User: The target is the phosphocarrier protein HPr from Bacillota. Its site mixes hydrophobic side chains with acidic and basic ones across helices and loops, so a binder has to cover greasy surface while accommodating the charges. How do changes to this nanobody fare there?

Target: MEKVTVTVVNAVGLHARPASLLTKLVKGFECDIEVYKNGNDNKRHQPKSILSIMALGAVQGDKLTFEAKGKDEKEAIKAIEDFVRNGCGE

Starting nanobody: QVQLVESGGGMVQPGGSLRLSCAASGFTISDYMMSWVRRAPGKGPEWVSWIFRVGNVMIYADSVKGRFTISRDNAKNTLYLQMNSLKPEDTALYYCARGSTESGKGFDYWGQGTQVTVSS

Computed backbone of the complex, before any changes:
Amino acid sequence: MEKVTVTVVNAVGLHARPASLLTKLVKGFECDIEVYKNGNDNKRHQPKSILSIMALGAVQGDKLTFEAKGKDEKEAIKAIEDFVRNGCGE
Amino acid sequence: QVQLVESGGGMVQPGGSLRLSCAASGFTISDYMMSWVRRAPGKGPEWVSWIFRVGNVMIYADSVKGRFTISRDNAKNTLYLQMNSLKPEDTALYYCARGSTESGKGFDYWGQGTQVTVSS
């Protein structure tokens, strides 16, 4: 299992466009991926689902923790870290 | 030092194809997330494609999905954008950009761009 914590930098948060791009990225990996915000690991979301990512309600400054478990977990975590810290395509 | 140089732009008719190249120097291209960004006349930047450090992961903006393909050749330290089924709205100055490894820094190095013009 691999994990990373990254801060949301998008001024409007993870709204539809950055959420859609993030979902496209994570769907490229076979591993199981979950995300939670601000240390609340009891309320987990599935970033492979755009509806789940939107429900996370992440806003600018929120700290998101992604956990990945599977054969490509290291690759997934590295790609997610790069993408989120640079604004999810914005 | 760090330098990105785009080439391969030009004029093409609608439906045509072009292949853009971005030669990188001063760093190893496979160590970074890389992107193609375009700026159409009178418009702000639009990120159209990304390739991630892990090599086999690429994503595309909806406006180019299915028509554009990003790739890299690590031996030549070069990033590519294959553009097929080109449309007039693809007319823009195309840049390659390097993703920063520092949080919140965005893309830290850019090329000077190569012009793509799609017109009848």

Model: Every structure and binding effect here comes from computation, not from laboratory measurement. Each variant is built on the best design so far, the baseline, and compared with it. Numbering is sequential along each chain, with no antibody scheme.

User: Can R53N be regarded as beneficial for engaging the target?

Model: No, R53N is predicted to be detrimental. The binder's R53, in CDR2, forms a salt bridge with target D82 and rests against target K78, although it shares its charge with that lysine and nearby target R85. With asparagine, no reliable pose emerges. The salt bridge probably outweighs the repulsion, and the starting design remains the baseline.

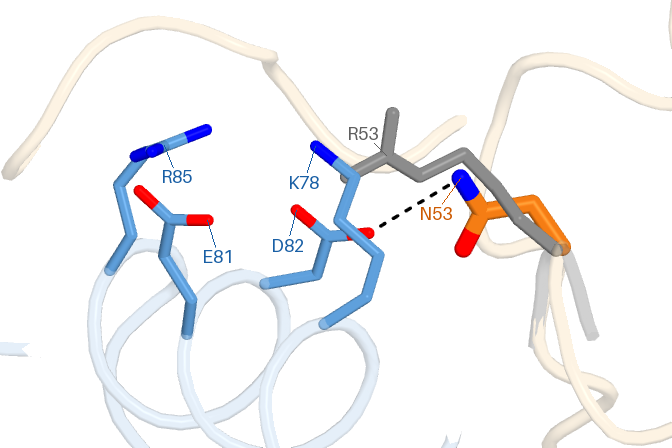
R53N near target K78, E81, D82 and R85, with the old side chain gray, the new one orange and target residues blue. Here and below, any dashes link polar atoms that lie close in one sampled model; the description keeps to bonds found in a majority of the models.

User: Does M33Y/W50Y compromise binding relative to the baseline?

Model: Yes, M33Y/W50Y severely compromises predicted binding. In CDR1, M33 lies against target D82, F83 and N86, while W50 in CDR2 covers target L21, F83 and G89. The double tyrosine variant cannot be placed with confidence, and the blame cannot be divided between its changes. Neither is kept.

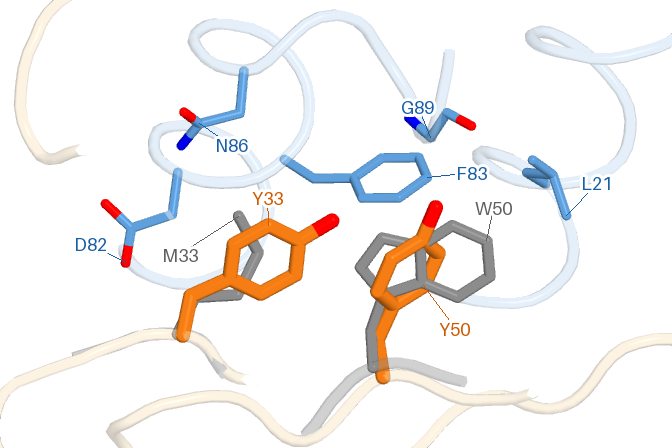
M33Y/W50Y with target L21, D82, F83, N86 and G89.

User: Suppose I say M33S would impair recognition of the target. True?

Model: Not true; with M33S, predicted recognition improves greatly. Methionine touches target D82, F83 and N86, whereas serine concentrates on D82 and hydrogen bonds to it. The pose also shifts. The binder's framework W47 takes over target L21 and G89 from W50, which now reaches target D82, and binder F52 leaves target L25. A small hydroxyl plausibly suits the carboxylate and lets the binder settle differently. This variant becomes the baseline.

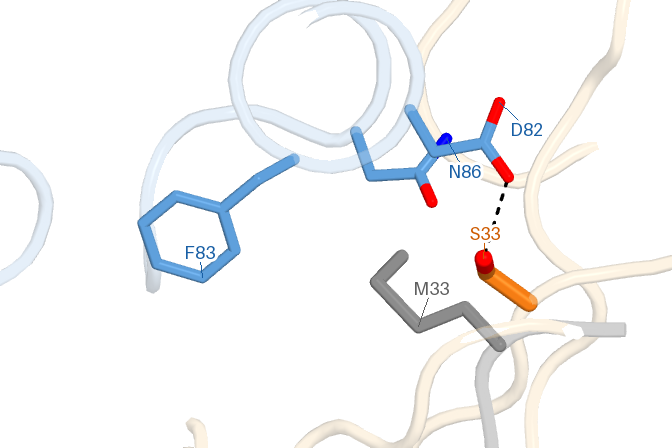
M33S with target D82, F83 and N86.

User: After G106R, does the binder attach better than before?

Model: Yes, with G106R it is predicted to attach better. In CDR3, G106 offers only a backbone hydrogen bond to target N86. Arginine retains that bond, lies along target V9, N86, G87 and E90, and hydrogen bonds to the E90 backbone. Binder F107 loses contact with target N86, but the long side chain's reach across the loops seems to more than compensate. R106 joins S33 in the baseline.

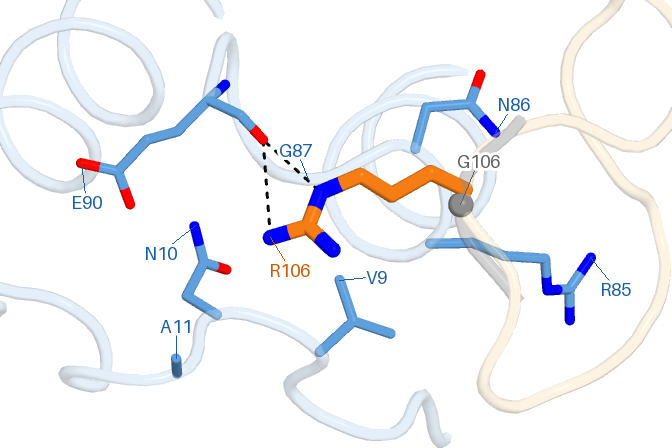
G106R with target V9, N86, G87, E90 and their neighbors.

User: Is the G104W variant a poorer binder than the baseline?

Model: Yes, G104W is modelled as a poorer binder. This CDR3 glycine only grazes target V9, while tryptophan leans on target T7, and binder R53 is no longer close to target K78. Those contacts do not explain the loss. The loop may need glycine's backbone freedom, and G104 stays.

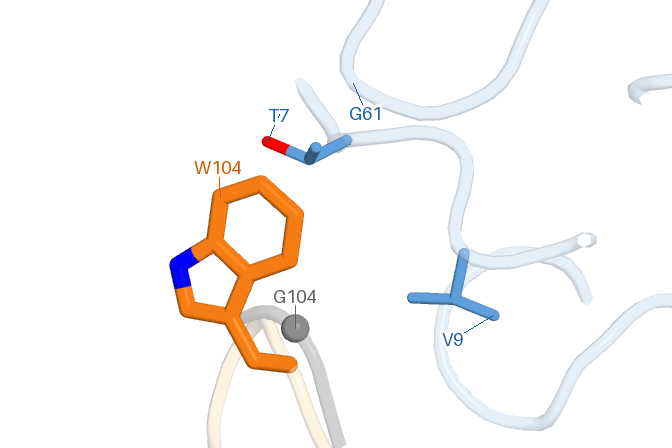
G104W with target T7, V9 and G61.

User: On the present baseline, should R53N be considered a gain-of-binding variant?

Model: No, R53N loses a great deal of predicted binding. Arginine still pairs with target D82 near target K78, and the asparagine variant has no dependable pose. A shorter, neutral side chain cannot make that salt bridge, which may be why it falls behind on both backgrounds. R53 stays.

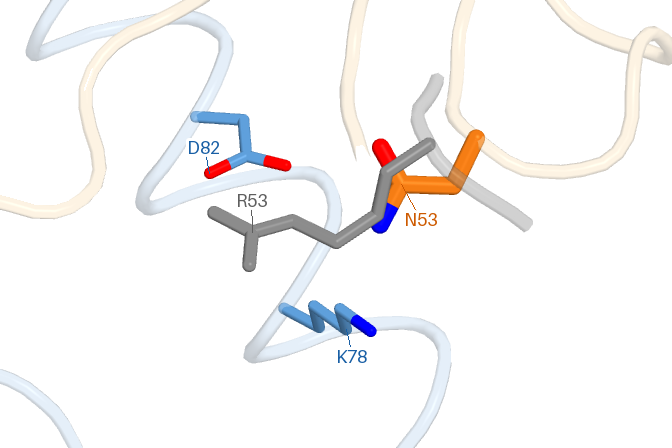
R53N with target K78 and D82.

User: Can W50S be regarded as beneficial for engagement?

Model: No, W50S is predicted to be highly detrimental. The binder's W50 now spans target L25, A79, D82 and F83 and hydrogen bonds to target N86. Serine leaves the placement uncertain, presumably because it has nothing like the indole's broad surface for covering this helical patch. The baseline is unchanged.

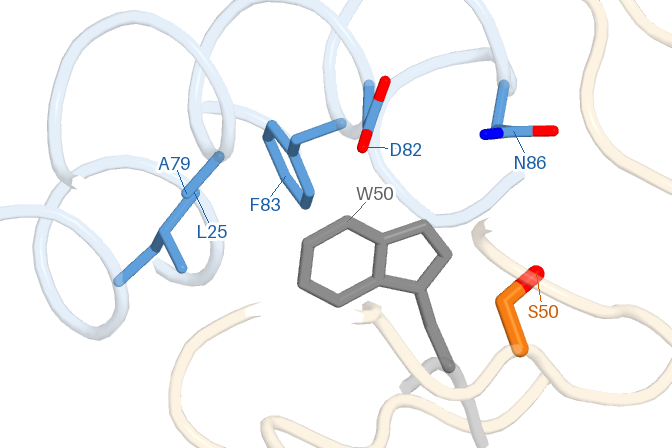
W50S with target L25, A79, D82, F83 and N86.

User: Does F52W compromise binding?

Model: Yes, F52W badly compromises computed binding. In CDR2, F52 sits against target K78 and A79. Tryptophan keeps both, adds target D82 and hydrogen bonds to target E75. The pose moves, giving binder R53 a salt bridge to target E75 and bringing binder V57 onto target L25. However, binder S33 and W50 stop packing against target D82, and W50 loses its bond to target N86. The larger ring appears to gain new contacts at the cost of more valuable ones, so F52 stays.

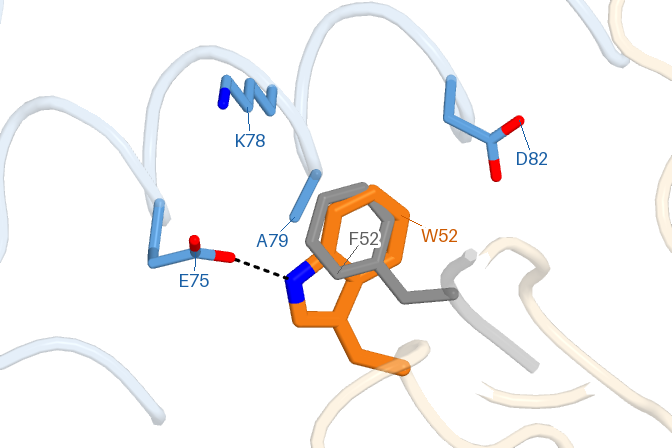
F52W with target E75, K78, A79 and D82.

User: W50Y would impair recognition of the target. True?

Model: True, W50Y is expected to impair recognition sharply. Tryptophan covers target L25, A79, D82 and F83 while bonding to target N86, but tyrosine yields no convincing arrangement. An aromatic ring alone is apparently insufficient; the indole's size and the position of its NH may both matter. The change is dropped.

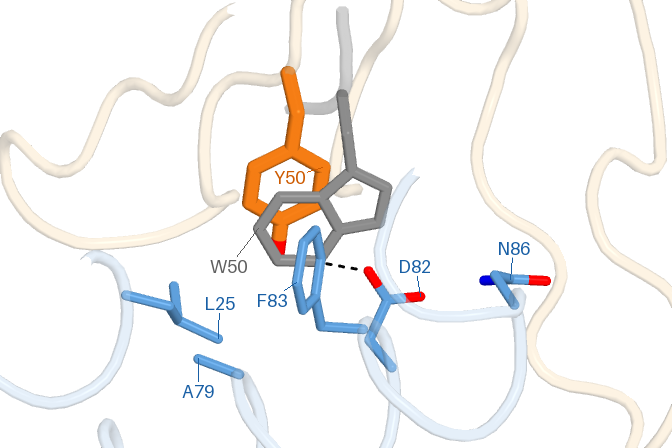
W50Y with target L25, A79, D82, F83 and N86.

User: Does the binder attach better after S100Q?

Model: No, with S100Q it is predicted to attach less well. In CDR3, S100 only brushes target R85 and N86. The glutamine variant makes a backbone hydrogen bond to N86, binder W50 packs against that same asparagine, and binder R106 bonds to the backbone of target V9. Binder R53 also ends up farther from target K78. These differences look favorable and leave the result unexplained. S100 is retained.

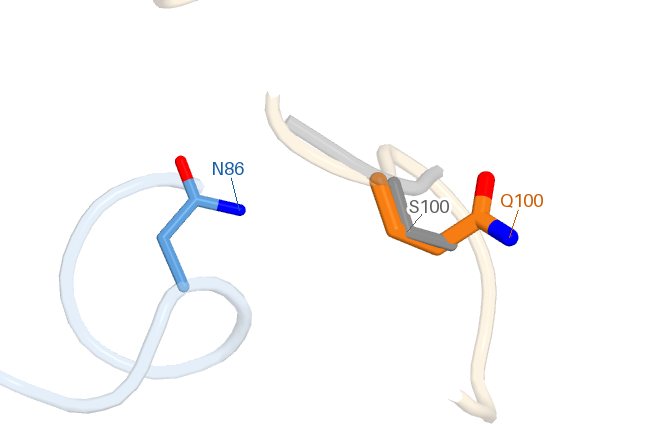
S100Q with target N86.

User: Is the S33H/R53Y variant a poorer binder than the baseline?

Model: Yes, S33H/R53Y is a far poorer binder in the prediction. It replaces two partners of target D82, the hydrogen-bonding S33 and the salt-bridging R53, and no trustworthy pose results. Disrupted pairing with that carboxylate is a likely cause, though each change's share is unknown. Neither carries forward.

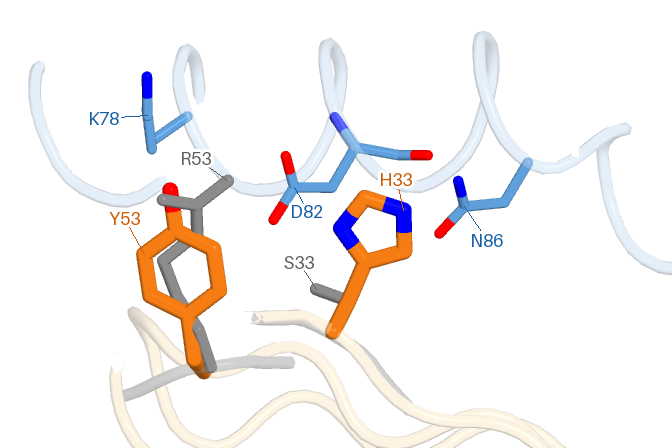
S33H/R53Y laid onto the earlier design's pose, with target K78, D82 and N86.

User: Should G99S be considered a gain-of-binding variant?

Model: No, G99S shows a large computed loss of binding. This CDR3 glycine scarcely meets target N86, yet with serine the model cannot settle on a complex. So slight a contact does not account for that. Tight space or a backbone shape that favors glycine might, and G99 stays.

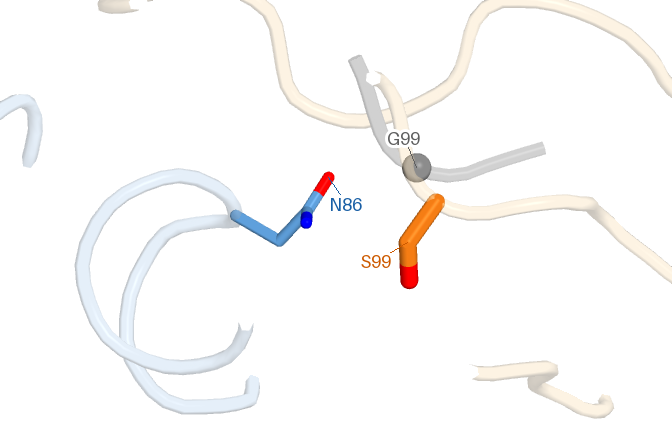
G99S with target N86.

User: Can W50Y/R106G be regarded as beneficial?

Model: No, W50Y/R106G is predicted to be strongly detrimental, with no reliable pose. It removes both the indole lying over target L25, A79, D82 and F83 and the arginine reaching target V9, G87 and E90. W50Y alone already fares far worse, and glycine ranks below arginine at binder position 106, so both may contribute. The baseline holds.

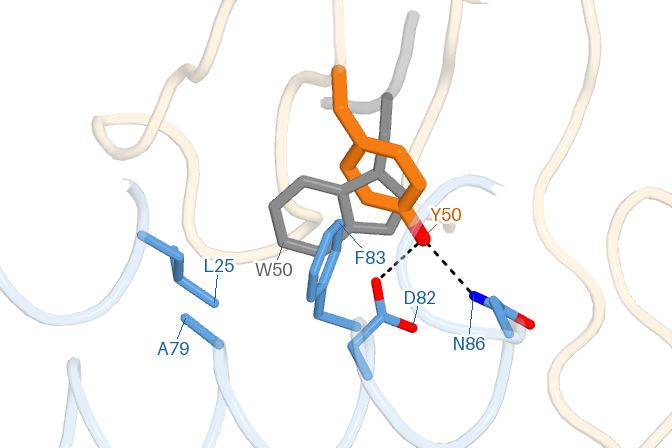
The W50Y change of W50Y/R106G, with target L25, A79, D82, F83 and N86.

User: Does N56S/S103P compromise binding relative to the baseline?

Model: No, N56S/S103P is a predicted improvement. Position 56 in CDR2 has no persistent target contact with either side chain. In CDR3, S103 skims target T7 and R85, and proline skims only R85. The contacts do not explain the gain. Proline might steady the loop, but neither change is tested alone, so neither can take the credit. Both enter the baseline.

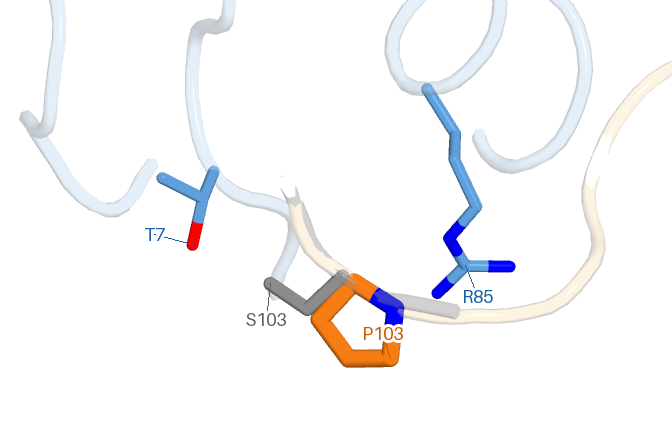
The S103P change of N56S/S103P, with target T7 and R85.

User: T101W would impair recognition. Is that true?

Model: True, T101W impairs modelled recognition. In CDR3, T101 makes a backbone hydrogen bond to target R85. Tryptophan hardly reaches that residue, and the backbone bond from binder S100 to target N86, present in this baseline, also disappears. The bulky ring probably disturbs how the loop lies against the helix. T101 stays.

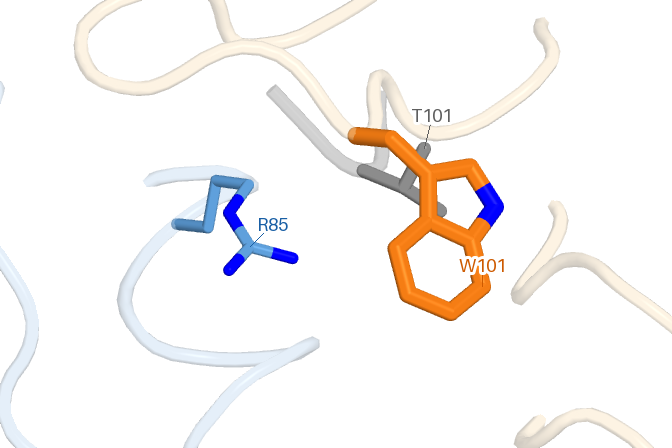
T101W with target R85.

User: After I59F, does the binder attach better than before?

Model: No, with I59F it is expected to attach much less well. Either side chain at this CDR2 position meets target L21, K24, L25 and F83. The losses lie elsewhere: binder W50 leaves target L25, binder V57 leaves target F29, and binder S100 loses its backbone bond to target N86. Phenylalanine is suitably hydrophobic, but its larger, flat ring may displace neighboring contacts. I59 is kept.

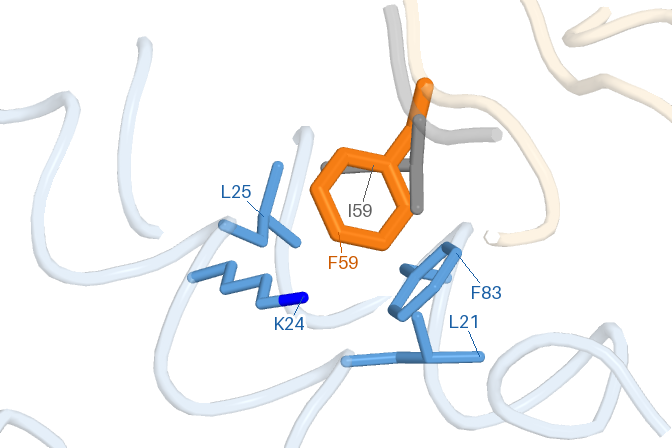
I59F with target L21, K24, L25 and F83.

User: Is W50Y a poorer binder when made on this baseline?

Model: Yes, W50Y is again predicted to be a far poorer binder. Tryptophan has the same contacts with target L25, A79, D82 and F83 and the same bond to target N86, while tyrosine gives no credible placement. S56 and P103 evidently do not relax the need for the indole, and W50 stays.

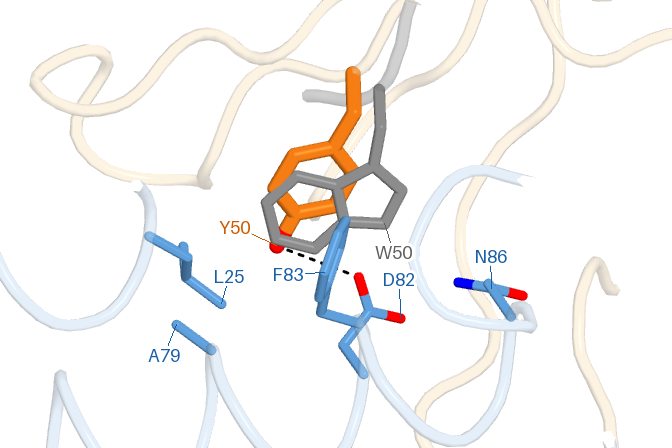
W50Y beside target L25, A79, D82, F83 and N86.

User: Which design comes out best overall?

Model: It is the one carrying M33S/N56S/S103P/G106R, which ranks far above the start in predicted binding and has a confidently modelled interface.

Final nanobody: QVQLVESGGGMVQPGGSLRLSCAASGFTISDYSMSWVRRAPGKGPEWVSWIFRVGSVMIYADSVKGRFTISRDNAKNTLYLQMNSLKPEDTALYYCARGSTEPGKRFDYWGQGTQVTVSS

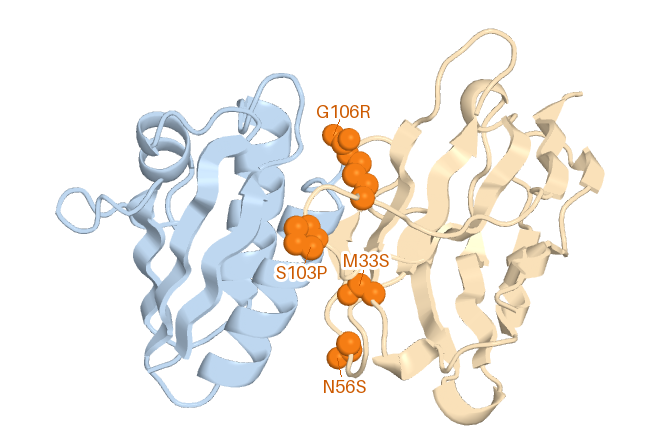
The whole final complex, with the target pale blue, the binder pale orange and side chains that differ from the start as orange spheres.

User: What does this target want from a binder?

Model: The predictions favor closely fitted hydrophobic cover for the helices, with polar partners for target D82 and N86. Binder position 50 calls for tryptophan, which covers target L25, A79 and F83 and bonds to N86. Around it, binder I59 and W47 meet target L21, binder V57 meets target F29, and binder F52 lies along target E75, K78 and A79. Target D82 is best served by a small hydrogen-bonding serine at binder position 33 and a positive arginine at 53, while the binder's framework D62 pairs with target K24.

In CDR3, they favor backbone hydrogen bonds from S100 and T101 to target N86 and R85, and a long arginine at 106 reaching across the target's loops. Binder S56 and P103 are supported only as a pair.

They disfavor shrinking the binder's W50, removing the charge at 53, replacing the glycines at 99 and 104, and adding bulk at 52, 59, 100 or 101. A larger side chain can keep or add contacts of its own and still lower predicted binding, so each change is best judged across the whole interface.